Changes to a minibinder against a Campylobacterales tetratricopeptide repeat protein

The binder covers a largely helical surface of its target, a tetratricopeptide repeat protein from Campylobacterales. Asparagines and acidic side chains lie there among tyrosines, valines and leucine. The binder has 90 residues and meets this surface mainly with its third helix. Every structure and binding outcome here is a computer prediction, and none is measured.

Target sequence, possibly one domain of the protein: MGCYNLGVSYENGQGVGQNYQKAAQLYQKACDSGNARGCSNLGVLYENGQGVKQDYQKAAQLYQKACDSGNAEGCYNLGVSYENGQSFSTAKQYYGKACDLGLQLGCDDYKKLNKKGY

Starting binder: MEETEKQKKAREIQKELEEAFAKMSDEEFEKKLREYAKEIKEEDLDKDAIRILLRFASNYASLAEAGLAEKPSNVKSPEELVEEIVKELQ

Predicted complex (target, then binder):
């Protein structure tokens, strides 16, 4: 069982007692080993302060790492992070990357920001 | 900090999906994901709810791919389940 899959099990209490701190540790190991889904899921734990102290900058760094590894969800999450920070042109860029990687939500949000002139 | 009703609903969906993932059969969980997709669309919930739903769909499909959950109906990969759920949001 890989670190990523075990992390999902701890996050959700599936077959084990739910434990966000353990999930974060396992996602960190998966991310360090090049698993982009591990990076993206760890980013969500930092964004929400689940098992780790909430840290929006750390979440964005992890989403960037996932996005750079070809994970469309990571690119999308990074786009949302920039949009929430009101960096709309940068958000559009990352939505476009998510779109190019096959996530239609990225295409839709890219188009919305493009229509607004970003 | 005052949350909108949409943000409160997204947190509620997060909690409900966590509990469902731990306790429901895999078939019931997949059905629940699709029911929440309809709810998100019908109530025009924000991106936080969409992101929560997609993450649970991706996580579930990844466990199924690894043999740690039952395979989703009609899909073979995390990416395919996410795409199916995205179609229901449109």
């Amino acid at each position: 069982m890989g670190c990523y899959n075990l992390g999902v099990s701890y996050e959700n209490g599936q077959g084990v007692g739910q434990n966000y701190q353990k999930a974060a540790q396992l996602y960190q190991k998966a991310c360090d080993s090049g698993n982009a889904r591990g990076c993206s899921n760890l980013g969500v734990l930092y964004e929400n302060g689940q098992g780790v102290k909430q840290d929006y900058q750390k979440a964005a760094q992890l989403y960037q790492k996932a996005c750079d590894s070809g994970n469309a969800e990571g690119c999308y999450n990074l786009g949302v992070s920039y949009e929430n920070g009101q960096s709309f042109s940068t958000a559009k860029q990352y939505y476009g990357k998510a779109c190019d990687l096959g996530l239609q939500l990225g295409c839709d949000d890219y188009k919305k920001l493009n229509k607004k002139g970003y | 900090m005052e949350e909108t009703e949409k943000q409160k609903k997204a947190r509620e969906i997060q909690k409900e999906l966590e509990e469902a993932f731990a306790k429901m059969s895999d078939e019931e969980f997949e059905k629940k994901l699709r029911e929440y997709a309809k709810e998100i669309k019908e109530e025009d919930l924000d991106k936080d709810a969409i992101r929560i739903l997609l993450r649970f769909a991706s996580n579930y499909a990844s466990l199924a791919e690894a043999g740690l959950a039952e395979k989703p109906s009609n899909v073979k990969s995390p990416e395919e389940l996410v795409e199916e759920i995205v179609k229901e949001l449109q």

Each mutant is made from, and compared with, the best design so far, called the parent sequence. All changes are in the binder.

1. The first mutant combines F21E, R55K, N59T and E83D. Binder F21 lies against target V8, N12 and Q14. On helix 3, R55 forms a salt bridge with target E11, and N59 hydrogen-bonds to target Y4 and N41. Binder E83 has no steady partner. Judged against the parent sequence, the predicted hold is far looser. No reliable pose emerges, perhaps because a hydrophobic contact and two polar ones are disturbed together.

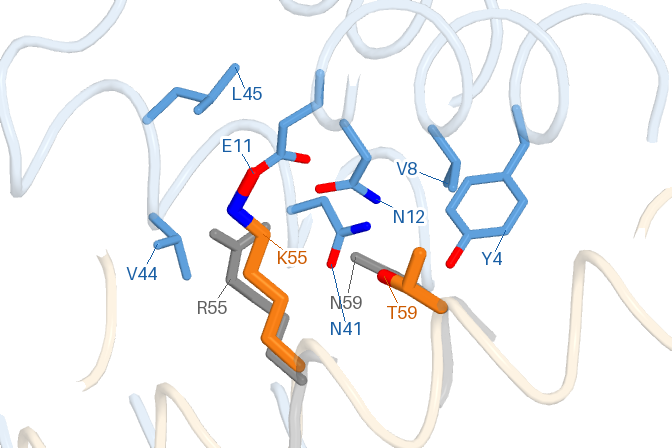
N59T and R55K near target Y4, E11 and N41, with old side chains gray, new ones orange and target residues blue. Throughout, dashed lines are the polar contacts of just the one model drawn; the text counts only contacts that most of the models share.

2. Q14R, F21A and K87R alter a glutamine that grazes target Q50, the same helix 1 phenylalanine, and a lysine with no stable contact. This mutant is predicted to bind worse. Its placement is uncertain, so lost packing from the ring is only a possible cause.

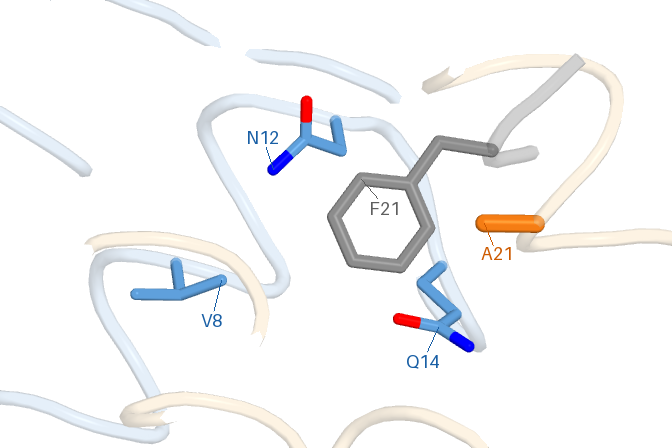
F21A laid onto the earlier pose, beside target V8, N12 and Q14.

3. D26P and Y36K on helix 2 accompany V86A on helix 4. D26 brushes target Q14, Y36 has no steady partner, and V86 rests on target L105. Prediction places the mutant above the parent sequence, and all three changes are kept. A86 still reaches target L105, while binder I50 loses it and L63 gains target Q14. These contacts do not clearly explain the gain.

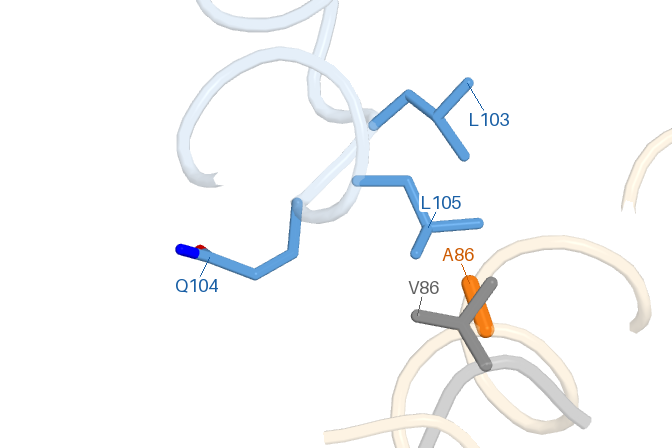
V86A beside target L103, Q104 and L105.

4. Among R11E, E39L, R55H and K87R, only position 55 engages the target, pairing with its E11 and lying against its N41 and V44. The predicted effect is to improve binding greatly, and this becomes the parent sequence. H55 hydrogen-bonds to target E11 and N41, stays against V44 and adds a backbone hydrogen bond to target E73. Binder D48 also gains a bond to target N84. A compact polar ring plausibly suits this site, although the histidine is not tested alone.

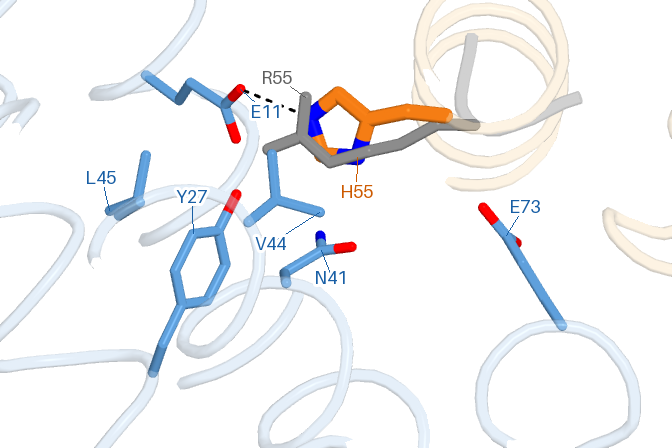
R55H among target E11, N41, V44 and E73.

5. Q14R and F21A now come with V75E. Binder Q14 skims target N48 and Q50, F21 leans on target N12, and loop residue V75 has no lasting contact. The mutant is predicted to underperform the parent sequence. A21 still touches target N12 and adds a backbone bond to target Q14, but binder D48 loses its bond to target N84. No single change can be blamed.

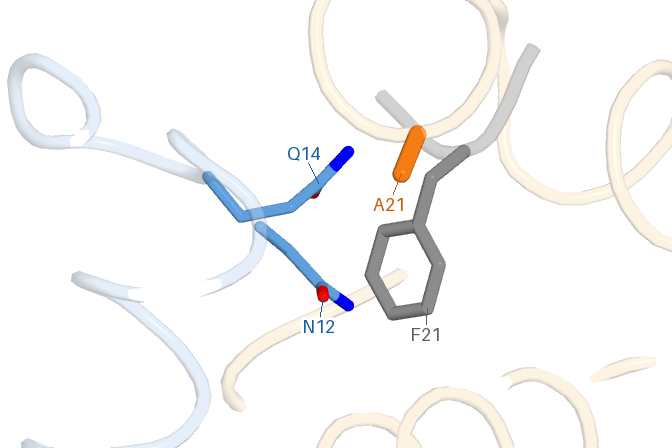
F21A beside target N12 and Q14.

6. This mutant carries F21L, A22R, F56S and S62N. F21 contacts target N12, which A22 and F56 only graze, and S62 hydrogen-bonds to target Y4. Its modelled hold is far looser than that of the parent sequence. R22 bonds to the backbone of target N12, and N62 to target Y4 and R37, but binder E18 now sits near target E11. Repulsion between those acids may offset the added bonds.

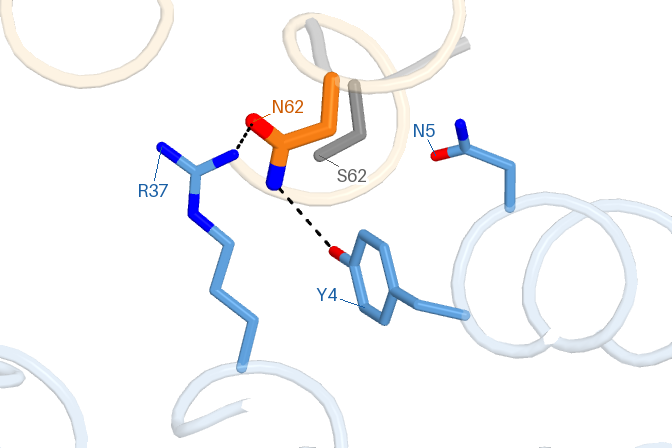
S62N near target Y4, N5 and R37.

7. A37T, A57V, S58R and L63M replace two alanines without steady target contacts, a serine that brushes target Y4 and E73, and a leucine against target V8 and Q14. The mutant is expected to bind far worse. R58 forms a salt bridge with target E73 and M63 keeps the leucine's partners, but binder H55 loses its backbone bond to E73 and P78 leaves target R37. Added bulk on helix 3 may disturb its seating.

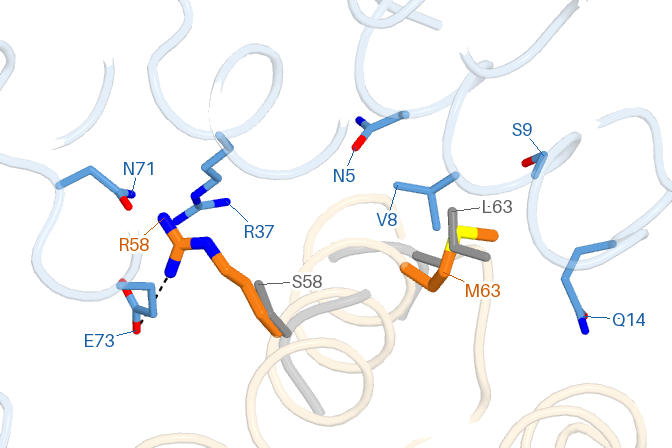
L63M and S58R with target V8, Q14 and E73.

8. Next come K47N, S62H and V82M. K47 forms salt bridges with target E83 and D109, S62 bonds to target Y4, and V82 lightly touches target E73 and L103. The calculation places this mutant far below the parent sequence, without a dependable pose. A short, neutral asparagine cannot reproduce the lysine's charge pairing, which is one plausible cost.

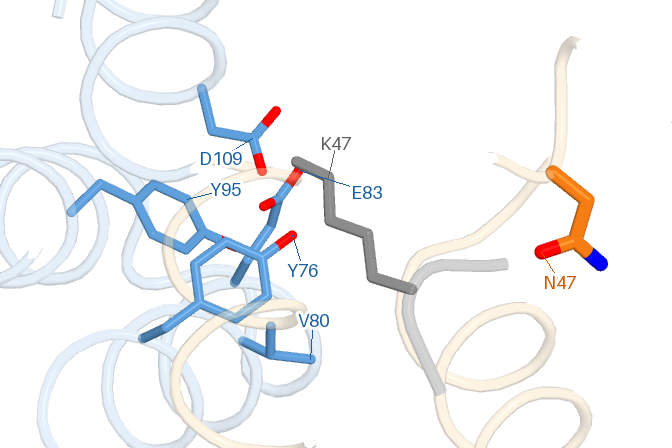
K47N laid onto the earlier pose, near target V80, E83 and D109.

9. Q14E, L63F and P78N alter residues that respectively skim target N48 and Q50, lie on target V8 and Q14, and rest against target R37. The computed effect is to reduce binding sharply. The replacements keep these contacts and F63 adds target S9, yet binder D48 loses target N84. The larger ring might shift helix 3, but the local contacts leave the result unexplained.

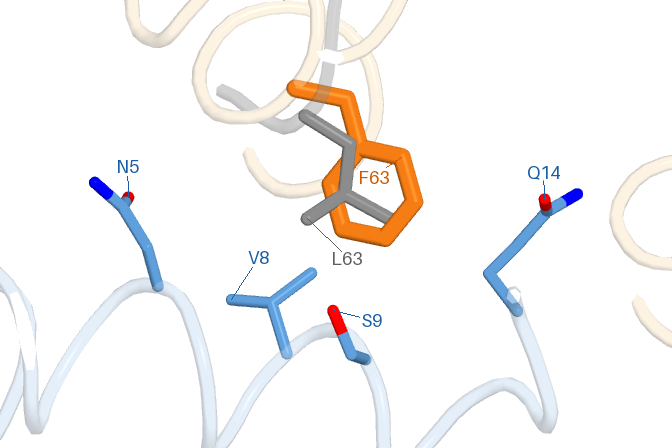
L63F against target V8, S9 and Q14.

10. F21L, R51L, H55W and E79Q are made together. F21 touches target N12, R51 pairs with target E47 and bonds to S81, H55 bonds to target E11 and N41, and E79 pairs with target R37. This binder is predicted to underperform the parent sequence by a wide margin. It has no well-defined placement, possibly because two salt bridges lose a charged partner while tryptophan crowds a polar site.

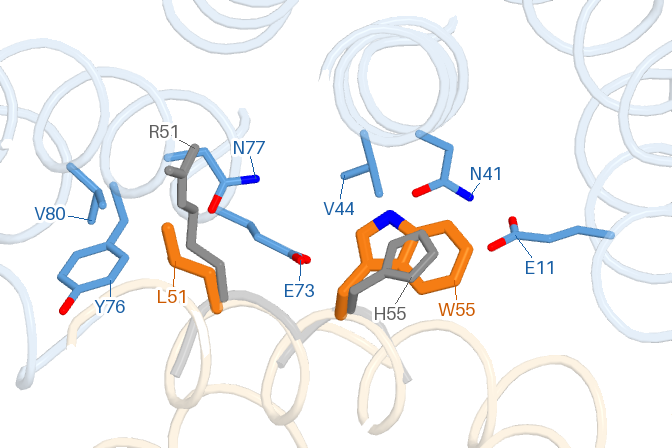
H55W and R51L laid onto the earlier pose, near target E11, N41, N77 and V80.

11. R51L, H55V and N59Y fall on successive turns of helix 3, where the existing side chains bond to target E47, S81, E11 and N41. Against the parent sequence, the predicted hold is much looser, and the pose is unresolved. Leucine and valine side chains cannot hydrogen-bond, so polar target groups are probably left without partners.

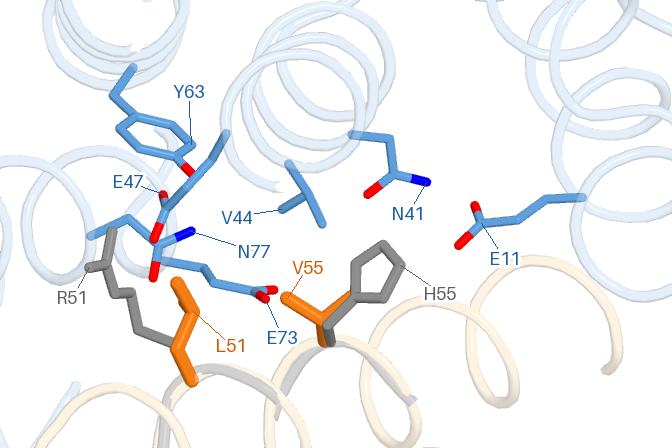
R51L and H55V laid onto the earlier pose, near target E11, N41 and E47.

12. The changes are N59H, E79Q and V82K. N59 bonds to target E11 and N41, E79 pairs with target R37, and V82 grazes target E73 and L103. In the model, the mutant binds far worse. H59 bonds to target N12 and N41 but only rests against E11. Q79 loses its partner, while K82 pairs with target E73. The new interactions apparently do not repay those given up.

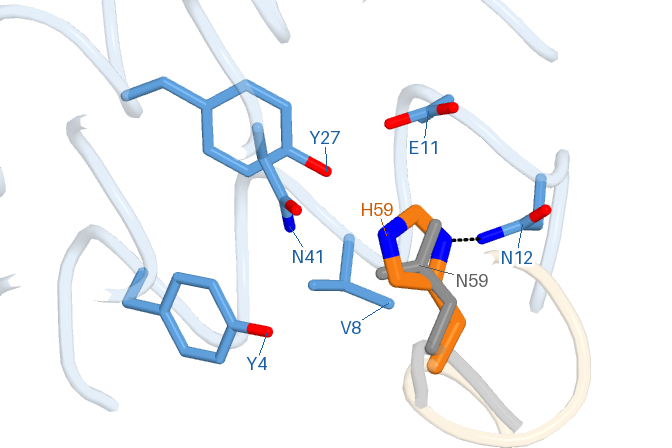
N59H among target V8, E11, N12 and N41.

13. Q14R and F21A are joined by L54I and A69I. F21 lies on target N12, and the others make only glancing contacts: binder Q14 with target N48 and Q50, L54 with target E73, Y76 and L105, and loop residue A69 with target Q14. Prediction ranks the mutant above the parent sequence, and all four changes are carried forward. R14 settles against target N48, I54 against target E73 and L105, and I69 against target Q14. The backbones of A21 and A22 bond to target Q14 and N12, respectively. Mutant 5 shares the first two changes, so the difference plausibly comes from closer packing by the isoleucines, or from omitting V75E.

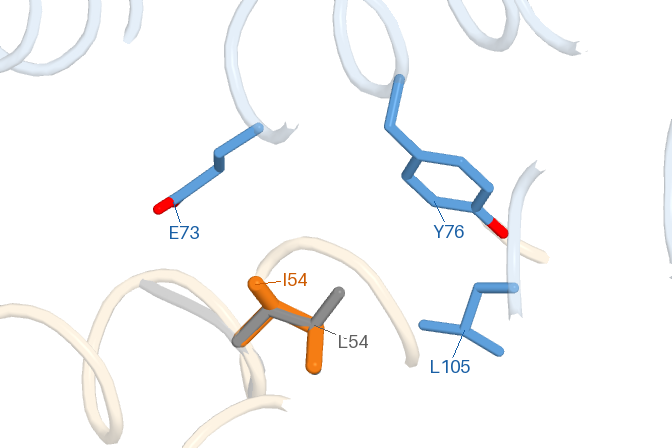
L54I beside target E73, Y76 and L105.

14. This mutant has A22H, D48A, R51S and N59W. A22 shares a backbone bond with target N12, D48 bonds to target N84, R51 engages target E47, N77, V80 and S81, and N59 bonds to target E11 and N41. The predicted effect is a large reduction in binding. H22 still bonds to target N12, but A48 loses contact, S51 reaches only target N77, and W59 packs without hydrogen bonds. The thinner polar network is the likely cause.

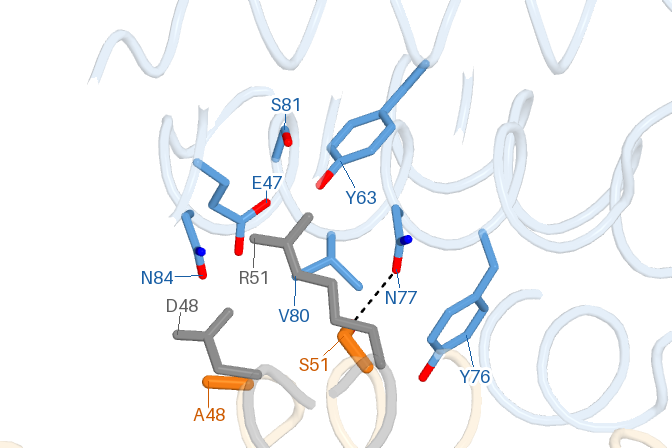
R51S and D48A near target E47, N77, S81 and N84.

15. K38E, I54L, H55R and E79L come together. K38 has no steady partner, I54 rests on target E73 and L105, H55 bonds to target E11 and N41, and E79 pairs with target R37. The binder is computed to fall far short of the parent sequence. L54 keeps only target L105, R55 pairs with target E11 but loses N41, and L79 gives up the salt bridge. Any of these losses could contribute.

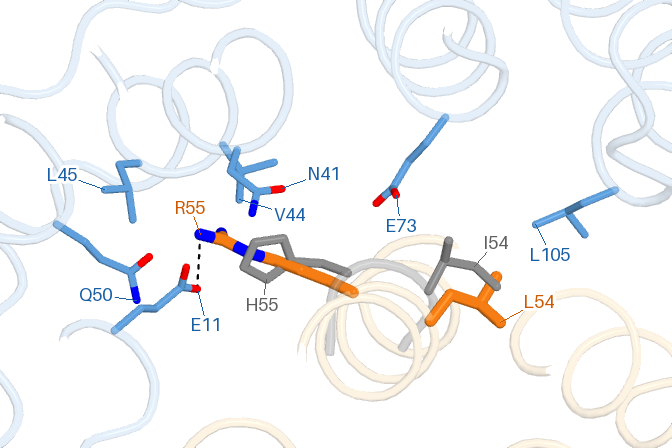
H55R and I54L with target E11, N41, E73 and L105.

16. The changes are R14M, R51N, S62L and E83T. R14 touches target N48, R51 pairs with target E47, S62 bonds to target Y4, and binder E83 bonds to the backbone of target Q104. The predicted hold is far looser than the parent sequence's, with no trustworthy pose. Losing the charge and reach of R51, along with the serine hydroxyl, is a reasonable explanation.

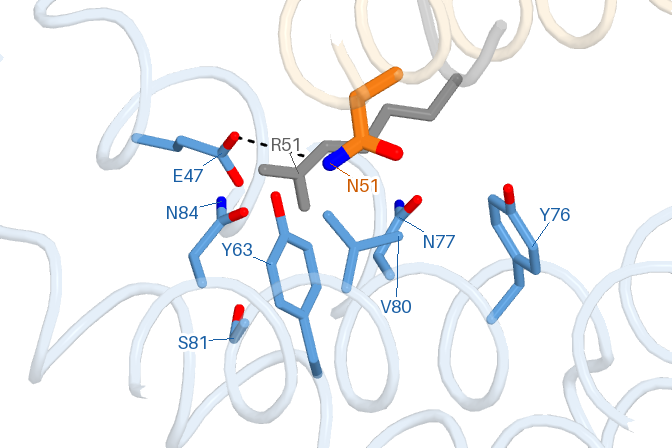
R51N near target E47, N77, V80 and S81.

17. R14K and A21G alter helix 1 contacts with target N48, N12 and Q14, while I54L and H55R alter helix 3 contacts with target E73, L105, E11 and N41. This mutant is expected to bind far worse. K14 and G21 only skim the target, L54 loses target E73, and R55 touches target N41 without bonding to it. The fit seems to loosen on both helices.

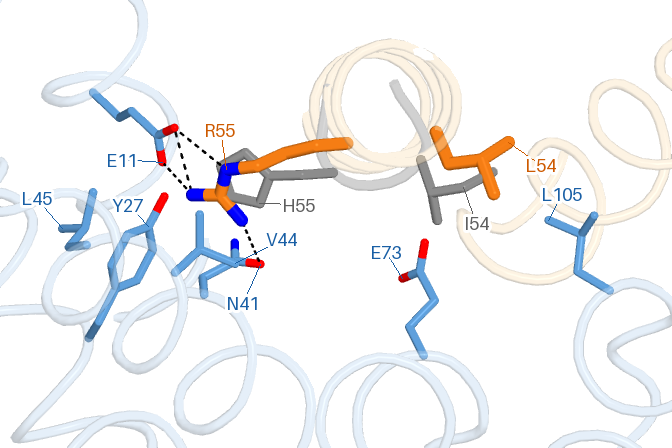
H55R and I54L among target E11, N41, V44 and L105.

18. I54N, H55R and S62F all lie on helix 3, where I54 contacts target E73 and L105, H55 bonds to target E11 and N41, and S62 bonds to target Y4. The prediction puts the mutant far below the parent sequence. N54 scarcely reaches target L105, and R55 pairs with target E11 and bonds to the backbone of N41. F62 covers target Y4, N5 and V8 without a hydrogen bond. Its wider contact probably cannot replace that bond and the isoleucine's packing.

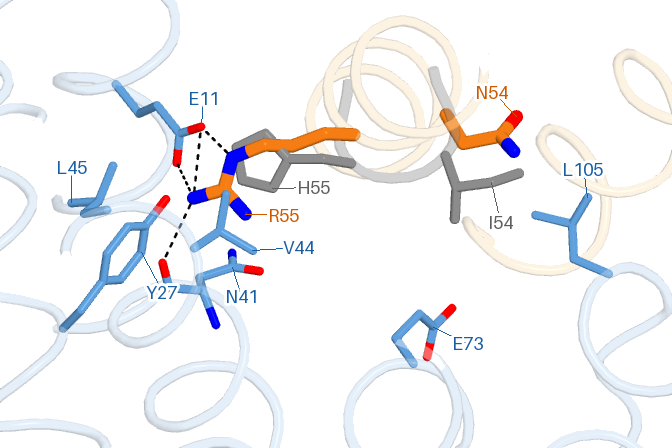
H55R and I54N near target E11, N41, E73 and L105.

The best design is mutant 13, predicted to bind far better than the start. It carries R11E, Q14R, F21A, D26P, Y36K, E39L, L54I, R55H, A69I, V86A and K87R.

Final binder: MEETEKQKKAEEIRKELEEAAAKMSPEEFEKKLREKAKLIKEEDLDKDAIRILIHFASNYASLAEAGLIEKPSNVKSPEELVEEIARELQ

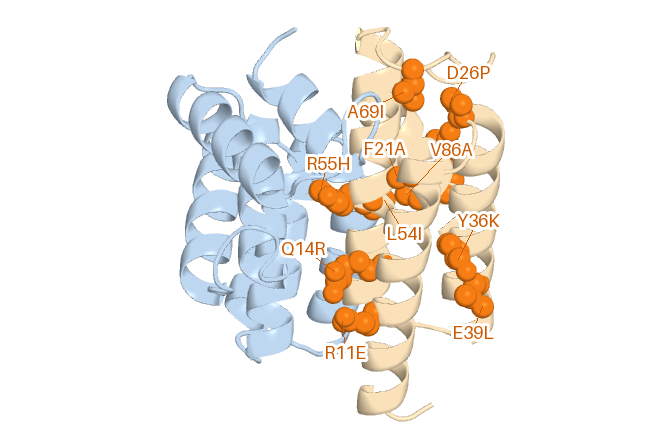
The final complex, with the target pale blue, the binder pale orange and side chains that differ from the start as orange spheres.

The predictions favor a polar face on binder helix 3, though each preference is inferred from grouped changes. Long, positive K47 meets target E83 and D109, and R51 likewise meets target E47. Compact H55 and N59 hydrogen-bond to target E11 and N41, and small S62 bonds to target Y4. Around this core, the favored design places branched hydrophobic I54 against target E73 and L105, I69 against target Q14, and acidic E79 opposite target R37. In that setting, alanine suffices at binder position 21.

The changes to avoid are those found only in mutants with much weaker predicted binding: removing the charge at binder positions 47, 51 or 79, replacing H55 or N59, and enlarging S58 or S62. Extra contact from a bulkier side chain appears to be a poor trade for these hydrogen bonds and salt bridges.